Target, a bacterial reactive intermediate/imine deaminase: MSHHRETVTAVGAPEAAGPYSHAVQAGGLIFLSGQTPVDPETRKLVEGDIGARTRRCLDNLGIVAAAAGATLEHDAVRCGIYVTDIATFKDVNAAYGCYFGDTPPARSTIGVASLPLGADIEIDAILAVPER

Starting binder, an antibody Fv: VH: EVQLVQSGAEVKKPGESLKISCKGSGYDFTGYFLGWVRQMPGKGLEWMGDIYPKFSVSYYSEKFKVQVTISADKSISTAYLQWSSLKASDTAMYYCARRGRGRHSPFAYWGQGTLVTVSS VL: DIVMTQTPLSLSVTPGQPASISCRSSQSVVRSNGNTYLHWYLQKPGQSPQLLIYEASNRLEGVPDRFSGSGSGTDFTLKISRVEAEDVGVYYCMQTRNLQSTFGQGTKVEIK

Co-folded model of the target and the binder:
């Protein structure tokens, strides 16, 4: 069993609203907590369509990745997408797809009963620590 | 084809403000950390800080975090190093440099440097 | 911060002879993934620094094989098996294990 873990606190991301870290690094991976589409300055869910909220989730994950010394768009190996209405899948995909290039991470997208703060989307990620 | 081109040499007096620039080309400017490195005359290299331009989030060396501001304008692929009030001790060569992936990577690409001279 | 200490600070070498530069860190520069975050740069006279070796021992493409890096944990060495005139300049080690990156003081290499 590895004992090597490091917690990450990301200034500029929404504050952790419970007993969890923004991310934890262990071995060659970084595990990011799920992000709702909260604006870190206003502390409220962003308005607009589901695409705008998808981008906010990804931006929040990106700020956490940067705090860990990585980048979401280059280092993500897995994302989980959780929506309260699976019918929004196409719009979520459009916004999500613009974020990643030719080698997107592995992904699950599932419908859930509810999310924190009444959000309609939450996204988490696992990153690989870059070697160079 | 990665290139970092810095603004020209500056001669300033103590108390003046200054903003020097570093324009990146040949890569996705917003997707990589870019750092600033100081070299005082006849001295070694000192890391000053990094920026991740996509989110305009800057990270500073403890030595420099109250002395300078690091910023970027991603619409023109340009990073900045800024002083609100220069001191003679700010006389140095300033390099911008791009890391590989992430901040644990070394600086693989360097600008040509900007000489800043601060004297009465 | 991790303090990086280079020795010697200055080195005069007869052309064709070997040179060795030491870099010592105040703390281990190895992360939990087993990677060593110690890098070497050369700054030739009048030029910007250039990366030579990353992660202790990996030569960057285009760097001659007379340059080699080695070491572990806190003690690192850059070796030049046969010093040539183009190798003149100041060599720096740098750690990126912490997000507060730090450089060594530099080692000036000159030809006798």

HC and LC mark the binder's heavy and light chains, each numbered sequentially; residues without a chain label are the target's. The HC loops cover the target's helical stretch from D59 to A67 and continue past G69 to E73 and H74, while the LC meets E6, Q25 and the terminal R132. All structures and binding outcomes here are computed, not measured. Each mutant is made from and compared with the template, the best design so far.

Q: HC K54 forms a salt bridge with E73, and HC R101 rests against H74. What's the likely effect of HC K54N with HC R101T?

A: Likely a loss in binding. The mutant cannot be placed reliably on the target. Removing two long, positive side chains may cost both contacts, but their effects cannot be separated.

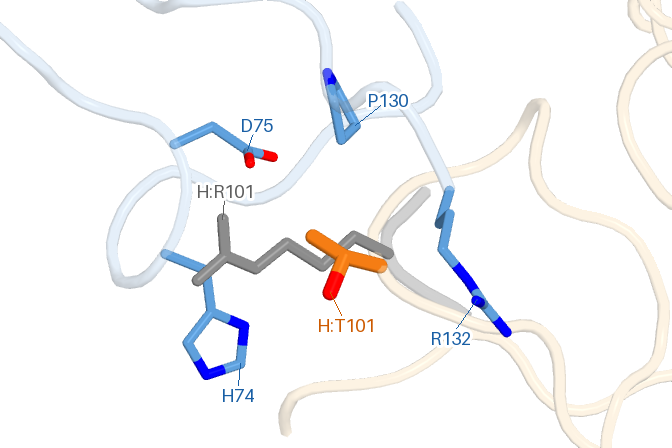
HC R101T laid onto the template's pose near H74 and P130, with the old side chain gray, the new one orange and target residues blue. Only one of the repeated predictions is pictured each time, with dashes for its possible hydrogen bonds; the text counts only contacts that most of the models share.

Q: LC S32, in CDR-L1, only grazes H4 and G27. Does LC S32T raise binding?

A: It doesn't; predicted binding is about flat, and the template stays. Threonine hydrogen-bonds to the G28 backbone, but LC Y54 loses contact with R132, perhaps cancelling the benefit.

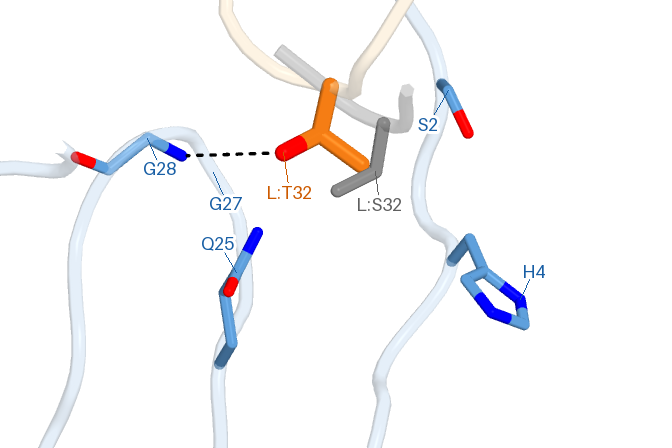
LC S32T beside H4, G27 and G28.

Q: HC Y52 lies against A66 and T71 and hydrogen-bonds to E73, while LC N35 just brushes E131. Which tag fits HC Y52L with LC N35Y: better, worse or tie?

A: Worse, by prediction, with no dependable pose to inspect. Leucine cannot supply tyrosine's hydrogen bond, though the added LC bulk could also be responsible.

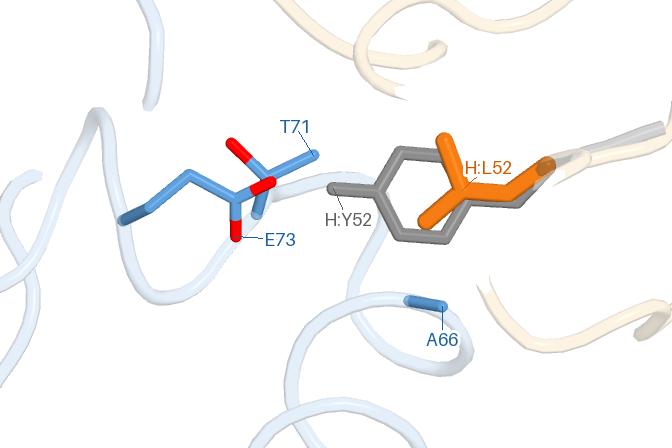
HC Y52L with A66, T71 and E73.

Q: HC F33 aside, A66 also meets HC Y52 and HC Y59, the latter covering A67 too; HC A108, in CDR-H3, has no lasting target contact. True or false: HC Y59F with HC A108E would boost affinity?

A: True, predicted affinity rises greatly, and both mutations enter the template. Phenylalanine still covers both alanines, HC E108 forms a salt bridge with R132, and HC V57 now meets I63. The new charge pair is a plausible cause, although shedding a hydroxyl beside a nonpolar patch may help too.

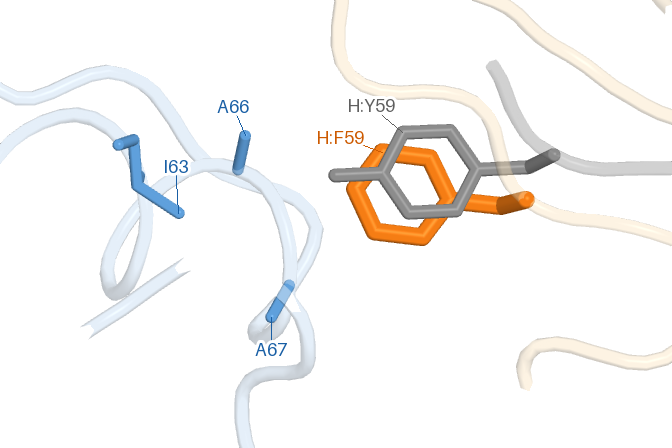
HC Y59F against I63, A66 and A67.

Q: HC R101 now hydrogen-bonds to H74 and leans on both H74 and P130. Does HC R101T alone weaken or strengthen binding?

A: It weakens modelled binding. Threonine only skims T71, H74, D75 and P130, and LC S32 loses its hydrogen bond to G27. The shorter side chain seems to give up more than a new contact between HC K54 and Y99 repays.

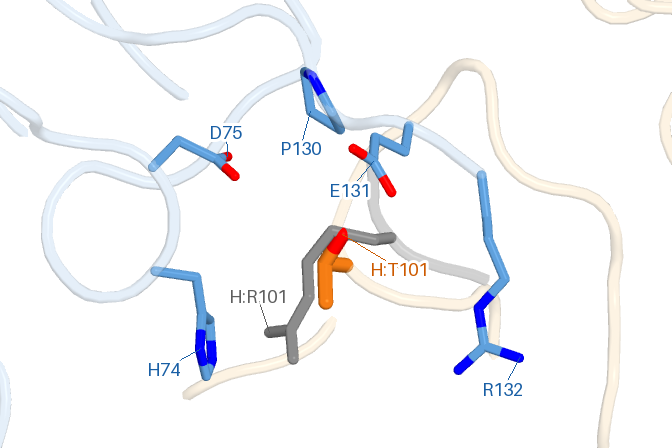
HC R101T near H74, D75 and P130.

Q: LC S32 touches H4 and hydrogen-bonds to the G27 backbone, while LC N35 has no stable partner. What's the likely effect of LC S32T with LC N35R?

A: Likely a gain in binding, and both are carried forward. Threonine keeps serine's contacts, adds packing on E6 and A26, and hydrogen-bonds to Q25. The long arginine reaches the P130 backbone with another hydrogen bond. Together these appear to outweigh losing the HC K54 salt bridge and the HC V57 contact.

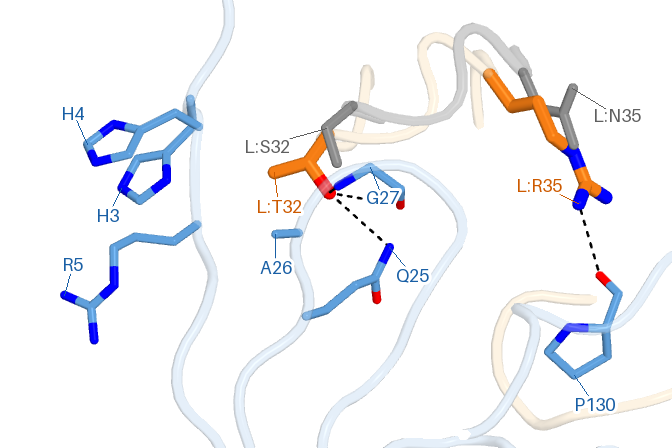
LC S32T and LC N35R with H4, Q25, A26, G27 and P130.

Q: HC G102, in CDR-H3, makes only faint contact with G69 and P130. Does HC G102Y raise binding?

A: It doesn't; it lowers predicted binding sharply. Tyrosine packs against G69, V129 and P130, and several contacts appear elsewhere, while HC R101 leaves P130. The contacts do not explain so large a drop; the loop may need glycine's small size or backbone freedom.

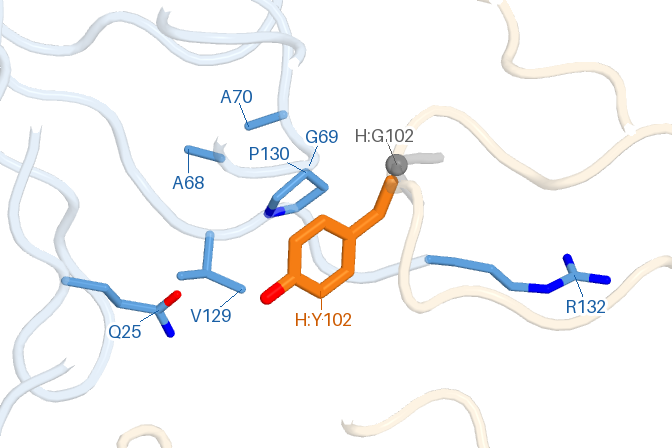
HC G102Y among G69, V129 and P130.

Q: LC T32 touches H4, E6 and A26 and hydrogen-bonds to Q25 and G27. LC N33 rests on G27, sharing a backbone hydrogen bond. Is LC T32S with LC N33D better, worse or a tie?

A: A predicted tie, so the template stands. Serine keeps H4 and Q25 and bonds to E6 through its own backbone; aspartate touches G27 without the hydrogen bond. Threonine's methyl looks dispensable, hinting that LC N35R matters more in the earlier pair.

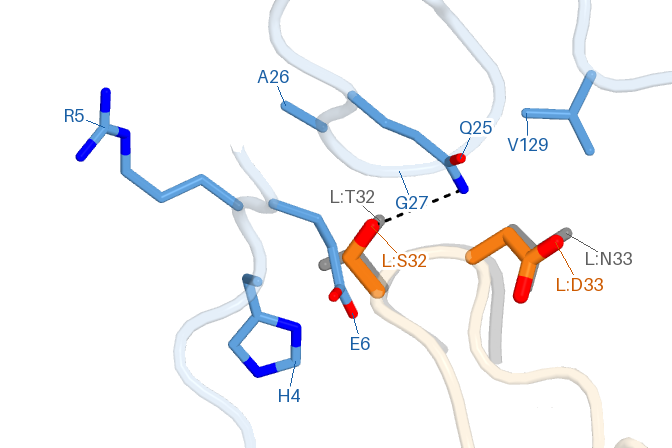
LC T32S and LC N33D near H4, E6, Q25 and G27.

Q: HC Y52 hydrogen-bonds to E73 while touching A66 and T71, and HC R101 holds H74 and P130. True or false: HC Y52F with HC R101H would boost affinity?

A: False; computed affinity falls steeply. Histidine preserves arginine's contacts, and phenylalanine still packs but cannot bond to E73. The HC K54 salt bridge returns, while CDR-L1 loses hydrogen bonds to Q25 and G27. The missing hydroxyl is a reasonable suspect, though it is not tested alone.

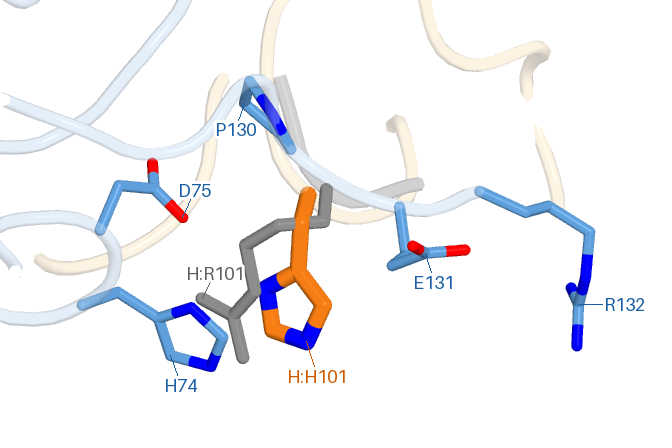
HC R101H beside H74, P130 and R132.

Q: HC R101 uses its long side chain to reach H74 and P130. Does HC R101A weaken or strengthen binding?

A: Neither; predicted binding is about steady, and the template keeps arginine. Alanine loses those contacts but makes a backbone hydrogen bond with R132, while HC R103 and HC S105 bond to the backbones of A67 and R132, respectively. The loop may resettle around alanine in a way that it does not around threonine.

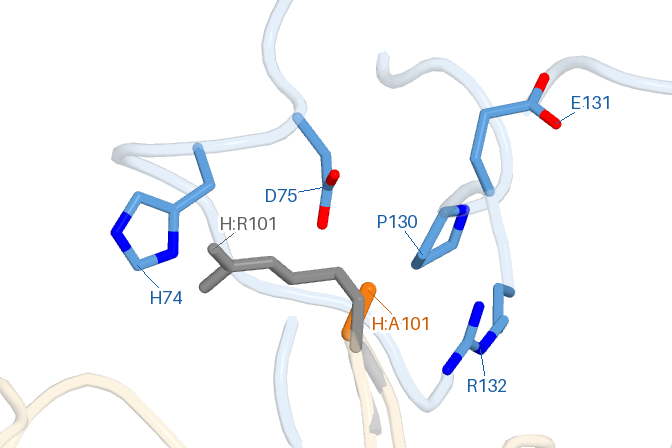
HC R101A with H74, P130 and R132.

Q: HC F55, in CDR-H2, sits on the helix at D59, G62 and I63 and also touches Y99. What's the likely effect of HC F55L?

A: Likely a gain in binding, and leucine joins the template. It keeps the helix contacts, while HC K54 takes over Y99, HC F33 gains T71 and HC R101 leaves P130. A smaller hydrophobic side chain may fit this surface better and let its neighbours settle.

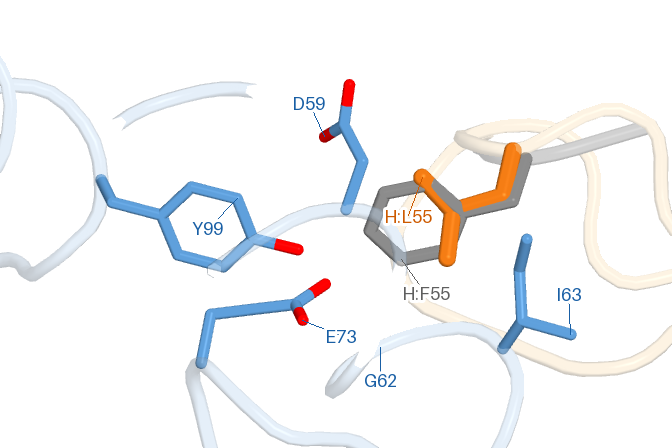
HC F55L near D59, G62, I63 and Y99.

Q: LC N33 shares a backbone hydrogen bond with G27. Does LC N33D alone raise binding?

A: It doesn't; modelled binding is essentially level, and asparagine stays. Aspartate makes the same bond, probably because a contact between backbones depends little on this side chain.

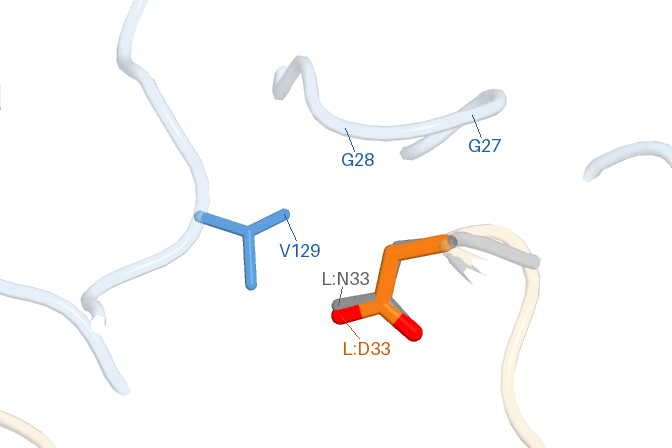
LC N33D beside G27, G28 and V129.

Q: HC Y52 touches T71 and hydrogen-bonds to E73, and the framework residue LC Y54 lies against R132. Is HC Y52F with LC Y54R better, worse or a tie?

A: Worse, by a wide predicted margin. Phenylalanine keeps T71 but loses the E73 bond, and arginine puts a positive charge next to the positive R132. LC T32 also loses its Q25 bond, although HC K54 regains its salt bridge. The missing hydroxyl and charge repulsion could both contribute.

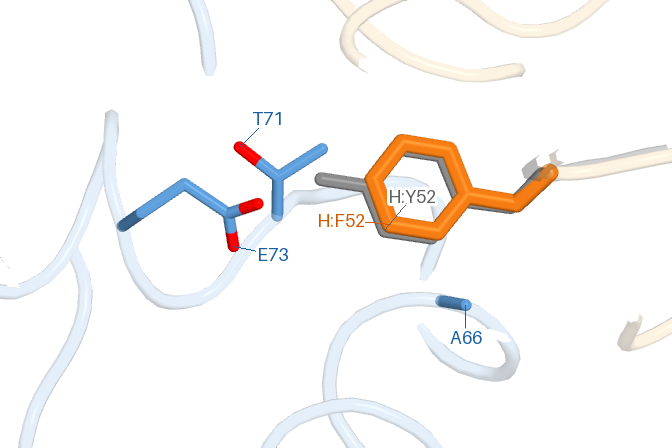
HC Y52F with A66, T71 and E73.

Q: HC F33, in CDR-H1, covers A66, A70 and T71. True or false: HC F33I would boost affinity?

A: False; expected affinity drops a long way. Isoleucine makes no persistent target contact, and LC T32 loosens its hold on Q25 and G27. Being hydrophobic is apparently not enough here without the ring's reach and flat face.

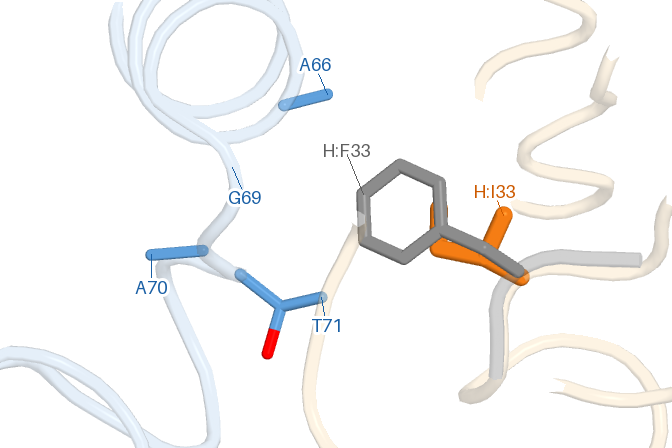
HC F33I near A66, A70 and T71.

Q: HC F59 covers A66 and A67, while HC R101 hydrogen-bonds to H74 and touches R132. Does HC F59L with HC R101N weaken or strengthen binding?

A: It weakens predicted binding severely, and no reliable pose emerges. Both side chains shrink and may fall short of their partners, but neither can be singled out.

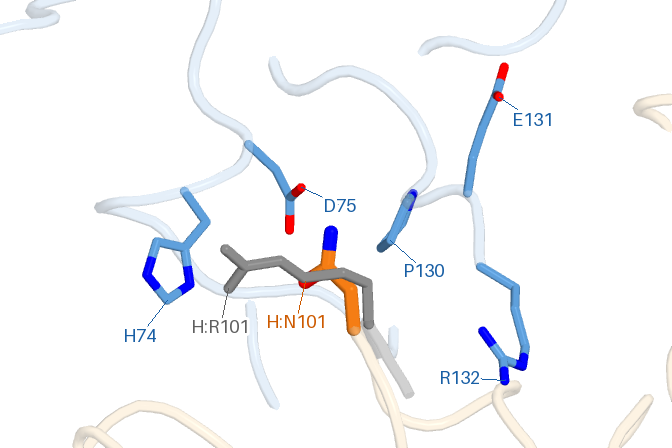
HC R101N beside H74, P130 and R132.

Q: HC F33 rests on A66, A70 and T71, and HC R101 engages H74 and R132. What's the likely effect of HC F33N with HC R101Q?

A: Likely a large loss in binding. The pose is too uncertain to read contacts from. Losing the ring would fit the HC F33I result, though glutamine may add to the cost.

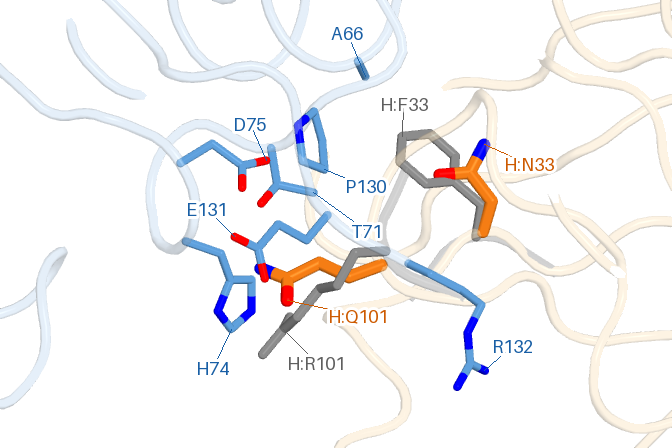
HC F33N and HC R101Q laid onto the template's pose near A66, T71, H74 and R132.

The best design carries HC F55L, HC Y59F, HC A108E, LC S32T and LC N35R, and is predicted to bind far better than the start.

Its sequence: VH: EVQLVQSGAEVKKPGESLKISCKGSGYDFTGYFLGWVRQMPGKGLEWMGDIYPKLSVSFYSEKFKVQVTISADKSISTAYLQWSSLKASDTAMYYCARRGRGRHSPFEYWGQGTLVTVSS VL: DIVMTQTPLSLSVTPGQPASISCRSSQSVVRTNGRTYLHWYLQKPGQSPQLLIYEASNRLEGVPDRFSGSGSGTDFTLKISRVEAEDVGVYYCMQTRNLQSTFGQGTKVEIK

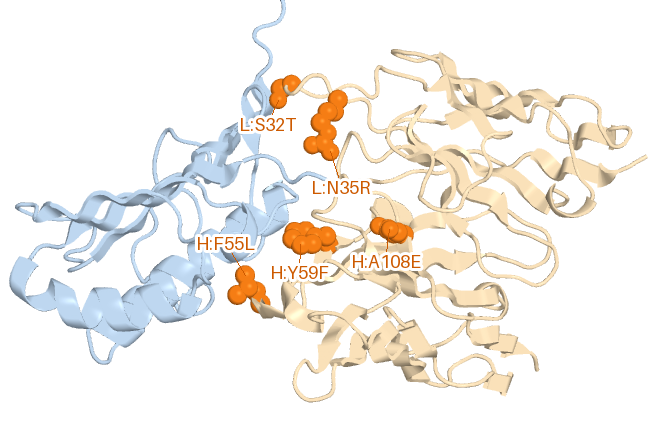
The whole final complex, with the target pale blue, the binder pale orange and side chains that differ from the start as orange spheres.

Along the target's surface from D59 to T71, the predictions favor hydrophobic side chains of particular shapes: a ring at HC 33, leucine over phenylalanine at HC 55, and probably a ring at HC 59. They favor tyrosine at HC 52, with its hydroxyl on E73, although every replacement there comes with a second mutation.

At the target's tail, they favor glutamate at HC 108 facing R132, which also meets LC E61 and LC Y54, and arginine at LC 35 reaching the P130 backbone; both gains come from paired mutations. LC R31 and LC R97 pair with E6 in the starting and final models but are never varied. LC 32 accepts serine or threonine, and LC 33 asparagine or aspartate.

The predictions argue against bulk in place of HC G102 and, less directly, against a positive charge at LC 54 beside R132. At HC 101 they allow arginine or alanine but disfavor threonine, which suggests that a lost side-chain contact is affordable when the loop finds others.